Substitutions at the interface of an antibody Fv with ZapA

The site on Prevotella cell division protein ZapA poses a problem of mixed chemistry. Carboxylates, amides and an arginine lie among tyrosines and aliphatic side chains, so a binder must cover nonpolar surface while compensating polar groups for the water it displaces. All structures and binding effects described here are computational predictions, not measurements.

Target sequence: MRKLFKNKEKKHLKIHIYEWDIDVYVPENEEQRYIKAAENVSQKIEAYMDIYVRQQYVPQKSYMEILLMTLLDIAVTSTEKERVLGFNKFWRRINNIIKNK

Starting Fv: VH: QVQLVQSGAEVKKPGSSVKVSCKAFGGTFSNFAYSWVRQAPGQGLEWMGRINPLLDLINYAQKFQGRVTLIADKSTNTAYMELSSLRSEDTAVYYCAGMERATASPRPLIWGQGTMVTVSS VL: DIQMTQSPSSLSASVGDRVTITCRASQGIIIQLAWYQQKPEKAPKSLIYAASRLQSGVPSRFSGSGSGTDFTLTISSLQPEDFATYYCQQRMSFPFTFGGGTKVEIK

Numbering is sequential along each chain. Binder residues are labelled heavy or light, and unlabelled residues belong to ZapA. Each mutant is made from, and compared with, the best design so far, called the baseline.

(1) Introduced into CDR-H3, heavy Pro106Ser gives a predicted affinity that is essentially conserved. The proline rests against His16, whereas the serine has no lasting partner. Heavy Ala102 loses its backbone hydrogen bonds to Gln43 and Glu46, but light Arg53 gains a bond to His16, which may compensate. The baseline is unchanged.

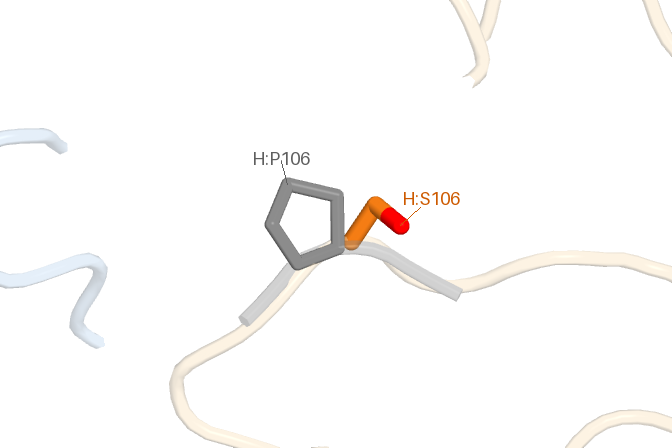
Heavy Pro106Ser is shown with the old binder laid onto the new pose, old side chain gray and new orange, and no target residue (otherwise blue) near enough to draw. Dashes in these pictures mark polar contacts in a single prediction; only those that persist from model to model count as bonds in the text.

(2) The expectation is that heavy Asn52Arg (CDR-H2), heavy Ala102Ser (CDR-H3) and light Gln32Arg (CDR-L1) together weaken binding. In the baseline, the two amides hydrogen-bond to Asp50 and Glu19, respectively, and the alanine lies against a target helix. Arginines complement these acids in charge but may be too long to fit. The mutant cannot be placed reliably and is dropped.

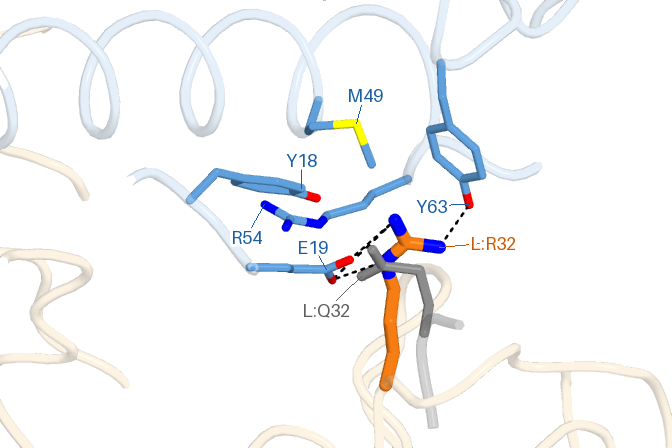
Light Gln32Arg is shown with Tyr18, Glu19, Met49, Arg54 and Tyr63.

(3) If we introduce heavy Asn59Ser (CDR-H2) and light Ser93Asp (CDR-L3), the prediction is looser binding. The original asparagine hydrogen-bonds to Gln55, and the original serine to Gln56. Shortening the former and charging the latter could disturb both contacts with this target loop, although the new geometry is uncertain. Neither is kept.

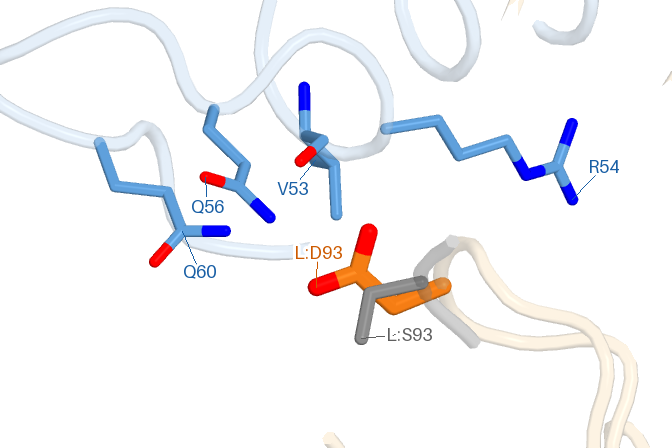
Light Ser93Asp is shown with Val53, Arg54, Gln56 and Gln60.

(4) Together, light Arg53Asn (CDR-L2) and light Phe96Arg (CDR-L3) give a computed affinity that is compromised. Asparagine cannot reproduce the salt bridge to Asp21, and the new arginine puts a positive charge where a ring lay against Arg54. Either could be costly, but no dependable structure is available to decide. The baseline stands.

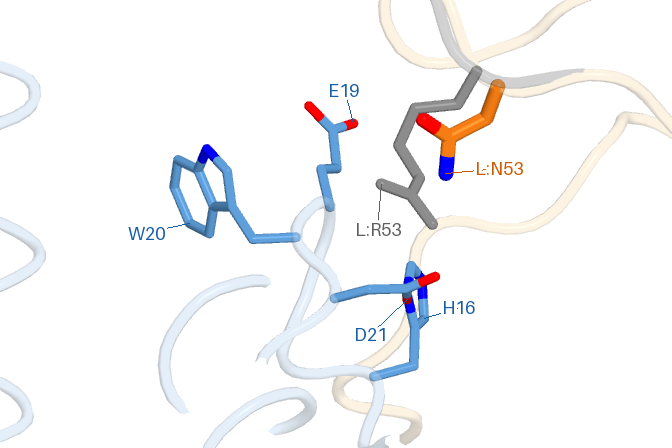
Light Arg53Asn, overlaid on the baseline pose, is shown with His16, Glu19, Trp20 and Asp21.

(5) We expect heavy Ala102Ile and heavy Thr103Ser (CDR-H3), with light Phe94Met (CDR-L3), to weaken binding greatly. Branched isoleucine may crowd Ser42, Gln43 and Glu46, against which the alanine fits, while the threonine only grazes the target. Methionine removes a ring that lies on Arg54 and Gln55. The binding mode is unresolved, and the mutant is discarded.

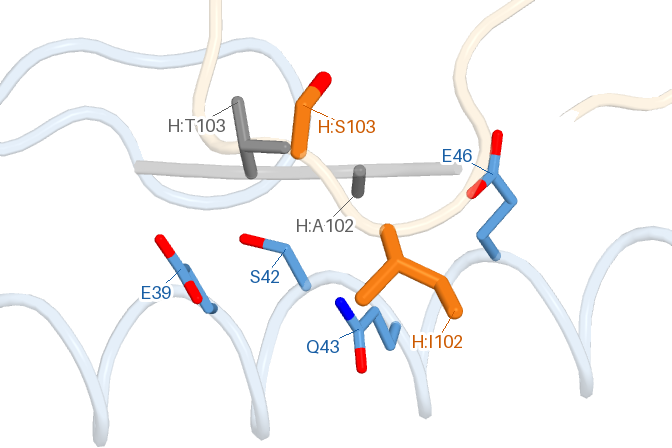
Heavy Ala102Ile and heavy Thr103Ser, overlaid on the baseline pose, are shown with Glu39, Ser42, Gln43 and Glu46.

(6) With heavy Asn52Tyr, heavy Ala104Asp (CDR-H3) and light Phe94Tyr, the prediction is much looser binding. A bulky ring replaces the amide bonded to Asp50, a carboxylate replaces the methyl against hydrophobic Ile35, and the ring beside Arg54 acquires a hydroxyl. Crowding and charge burial are plausible causes, unconfirmed without a trustworthy pose. None is retained.

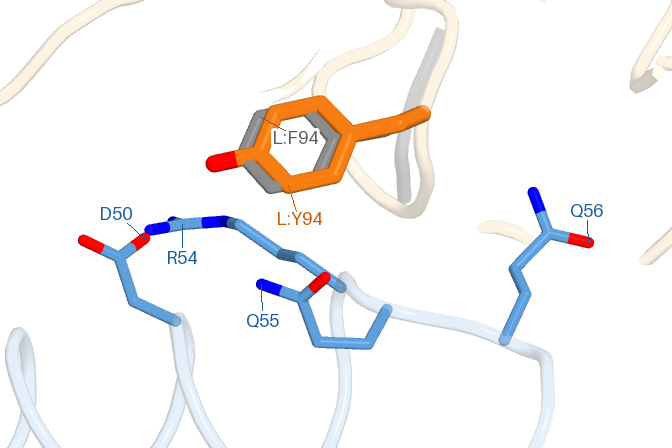
Light Phe94Tyr, overlaid on the baseline pose, is shown with Asp50, Arg54, Gln55 and Gln56.

(7) Introduced as a pair, light Gln32Phe and light Phe96Ile give a modelled affinity that is about the same. The new phenylalanine trades a hydrogen bond to Glu19 for packing against Tyr18, Glu19, Met49 and Tyr63, while the isoleucine loses the old ring's contact with Arg54. Light Ile31 also reaches Trp20, and light Pro95 reaches Gln56. Gains and losses may cancel, and the baseline remains.

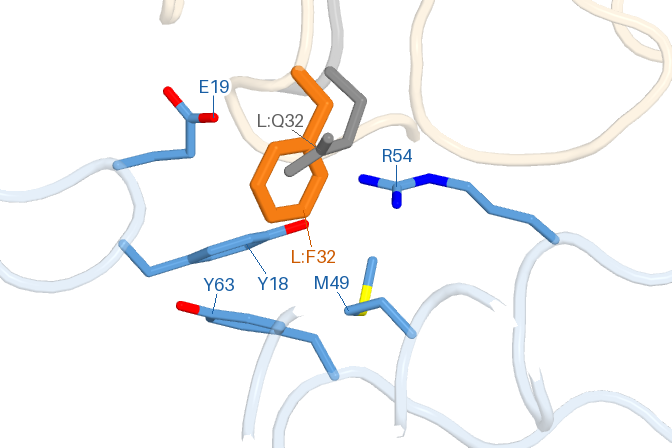
Light Gln32Phe is shown with Tyr18, Glu19, Met49, Arg54 and Tyr63.

(8) Heavy Arg50Leu (CDR-H2), heavy Ser105Arg (CDR-H3) and light Met92Gln (CDR-L3) are expected to weaken binding. The original serine only brushes His16, as the methionine does Val53 and Arg54. Removal of the salt bridge from heavy Arg50 to Asp50 is therefore the clearest suspect, though the mutant's placement is uncertain. It is set aside.

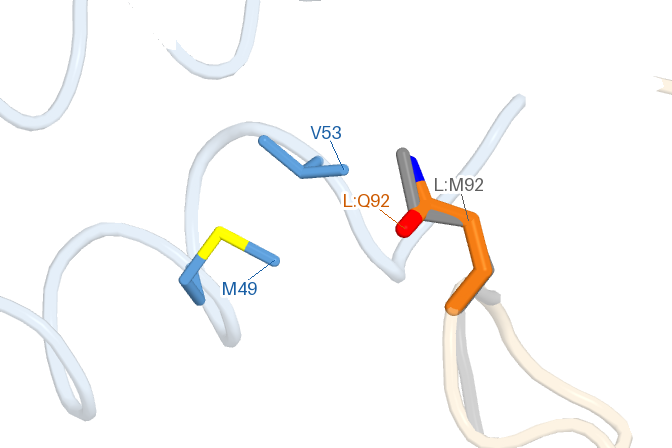
Light Met92Gln, overlaid on the baseline pose, is shown with Met49 and Val53.

(9) If we introduce heavy Arg50Ser, heavy Ala102Lys and light Phe94Tyr, computed binding is far looser. The mutant forfeits the Asp50 salt bridge, puts a long cation where a methyl met the helix, and alters the ring on Arg54 and Gln55. No reliable complex emerges, and these effects cannot be separated. The baseline is kept.

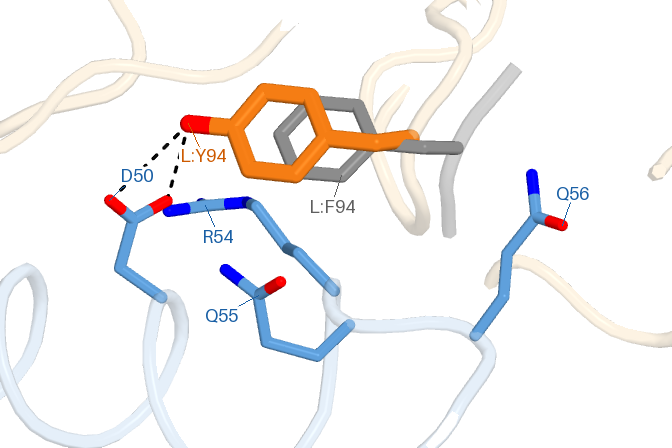
Light Phe94Tyr is shown with Asp50, Arg54, Gln55 and Gln56.

(10) Heavy Thr103Ser with light Ile30Asn (CDR-L1) gives a predicted affinity that is roughly conserved. The serine stays in marginal contact with Glu39 and Ser42, and the asparagine lies against Tyr63 as the isoleucine does. Both positions appear tolerant, although heavy Ala102 loses its backbone hydrogen bonds and heavy Arg101 its packing against Gln43. Neither substitution is carried forward.

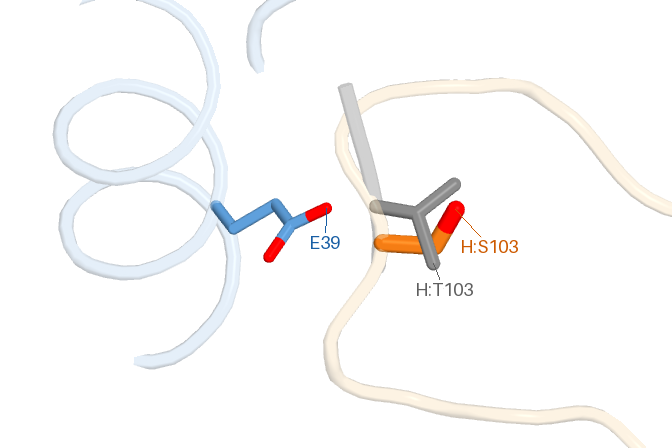
Heavy Thr103Ser is shown with Glu39.

(11) The expectation is that heavy Ala102Pro and light Ala50Tyr (CDR-L2) strengthen binding. Proline keeps the alanine's packing and its backbone bond to Gln43, gives up the bond to Glu46, and may stiffen CDR-H3. Tyrosine extends a contact with Glu19 to aromatic Tyr18. Nearby, heavy Ala104 exchanges contact with Ile35 for a backbone bond to Glu39, and light Ile31 meets Glu19. Either substitution could be responsible, and both enter the baseline.

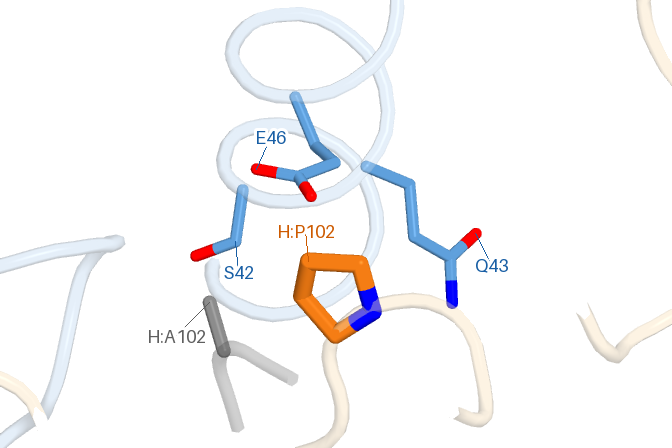
Heavy Ala102Pro is shown with Ser42, Gln43 and Glu46.

(12) If we introduce heavy Arg101Ile (CDR-H3), the prediction is looser binding. The arginine lies along Gln43, which the shorter, branched isoleucine scarcely reaches. Backbone bonds from heavy Pro102 to Gln43 and heavy Ala104 to Glu39 also disappear, suggesting that arginine helps seat the whole loop. The arginine stays.

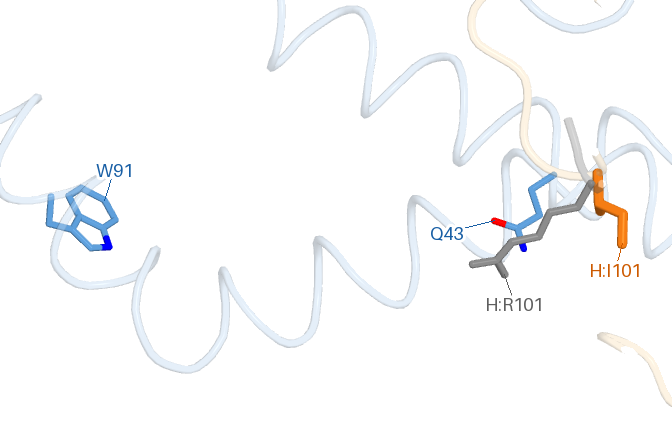
Heavy Arg101Ile is shown with Gln43 and Trp91.

(13) Introduced into CDR-L1, light Ile31Val gives a computed affinity that is improved. Valine, one carbon smaller, rests on Glu19 just as isoleucine does. Heavy Arg107 loses a salt bridge to Glu46 and light Gln32 a hydrogen bond to Glu19, so the contacts do not explain the gain. This mutant becomes the baseline.

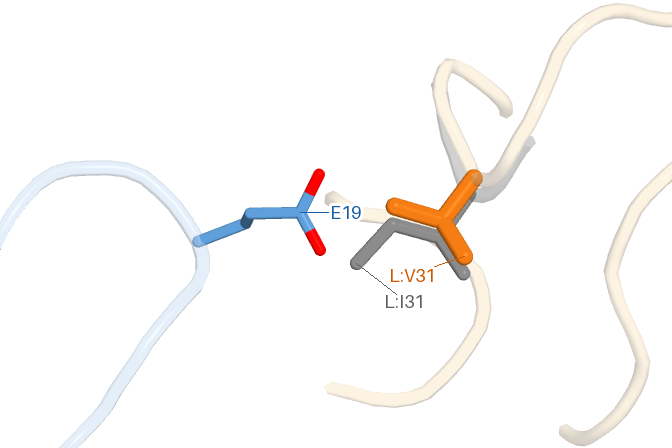
Light Ile31Val is shown with Glu19.

(14) We expect heavy Asp56Glu (CDR-H2) and light Phe94Ser to weaken binding greatly. The first removes only a glancing contact with Lys99. The serine preserves the backbone pairing with Arg54 but loses the ring's packing against Arg54 and Gln55 and the backbone bond to Gln56. Loss of the ring is the likelier cause, and new contacts from heavy Leu57 to Ile51 and Gln55 do not rescue the mutant. Both substitutions are dropped.

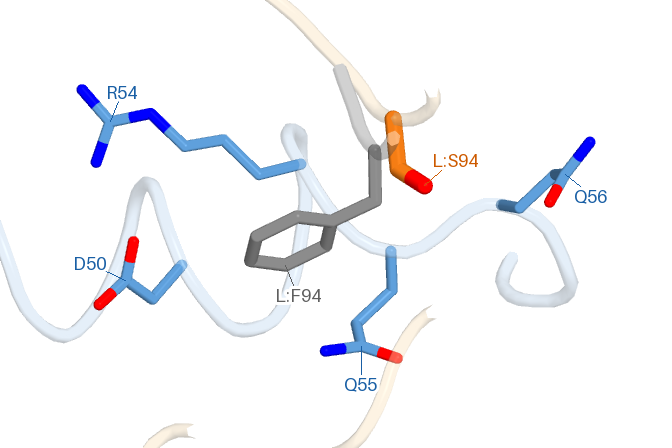
Light Phe94Ser is shown with Asp50, Arg54, Gln55 and Gln56.

(15) With light Arg53Lys, modelled binding holds about steady. Lysine keeps both the salt bridge to Asp21 and the hydrogen bond to the Glu19 backbone, and adds packing against Glu19. Either long cation appears to serve here, and the baseline retains arginine.

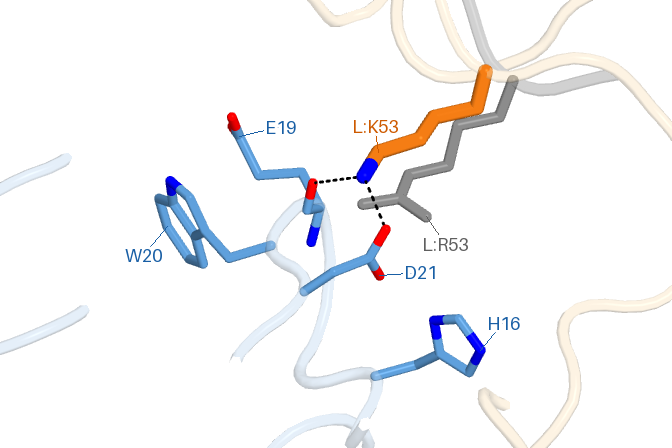
Light Arg53Lys is shown with His16, Glu19, Trp20 and Asp21.

(16) Together, heavy Leu109Asp (CDR-H3), light Gln32Phe and light Arg91Lys (CDR-L3) give a predicted affinity that is improved. In this baseline the glutamine hydrogen-bonds to Tyr18, Arg54 and Tyr63; phenylalanine instead nestles against Tyr18, Met49 and Tyr63, and heavy Pro102 also reaches Tyr18. The lysine keeps the backbone bond to Arg54, while neither residue at heavy 109 engages the target persistently. Aromatic packing may contribute, but the same phenylalanine brings no net gain in mutant 7 and is never tested alone. All three are kept.

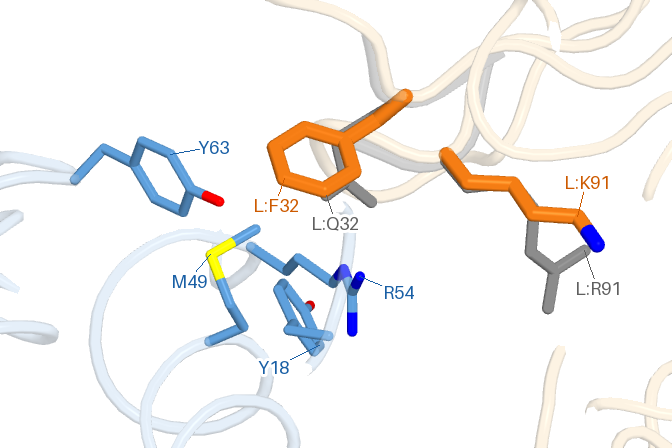
Light Gln32Phe and light Arg91Lys are shown with Tyr18, Met49, Arg54 and Tyr63.

The best design overall is mutant 16: VH: QVQLVQSGAEVKKPGSSVKVSCKAFGGTFSNFAYSWVRQAPGQGLEWMGRINPLLDLINYAQKFQGRVTLIADKSTNTAYMELSSLRSEDTAVYYCAGMERPTASPRPDIWGQGTMVTVSS VL: DIQMTQSPSSLSASVGDRVTITCRASQGIIVFLAWYQQKPEKAPKSLIYYASRLQSGVPSRFSGSGSGTDFTLTISSLQPEDFATYYCQQKMSFPFTFGGGTKVEIK

It carries heavy Ala102Pro, heavy Leu109Asp, light Ile31Val, light Gln32Phe, light Ala50Tyr and light Arg91Lys. Its predicted binding is far better than that of the starting Fv, and its interface is modelled with confidence.

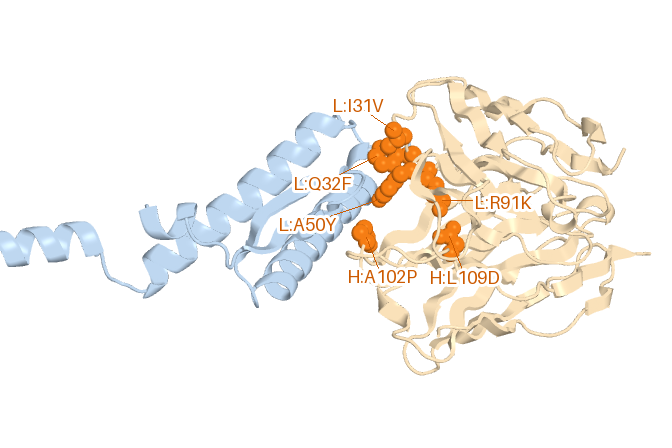
The final complex is shown with ZapA pale blue, the binder pale orange and side chains that differ from the start as orange spheres.

Along the target helix, the predictions favor a compact residue at heavy 102, proline in the best design, beside arginine at heavy 101. They also favor keeping heavy Arg50 and heavy Asn52 as polar partners for Asp50. At the Arg54 to Gln56 loop, they favor phenylalanine at light 94, supported by light Ser93, light Phe96 and heavy Asn59. Around Tyr18 and Glu19, the favored combination is aromatic rings at light 32 and light 50 with valine at light 31, while Asp21 pairs with either arginine or lysine at light 53.

The predictions disfavor isoleucine at heavy 101, and mutants that put bulk at heavy 52 or heavy 102 or remove the cations facing Asp50 and Asp21. Every mutant that replaces light Phe94, even with tyrosine, is predicted to bind far more weakly. Of these preferences, only those at heavy 101, light 31 and light 53 are supported by single substitutions; the rest are inferred from combinations.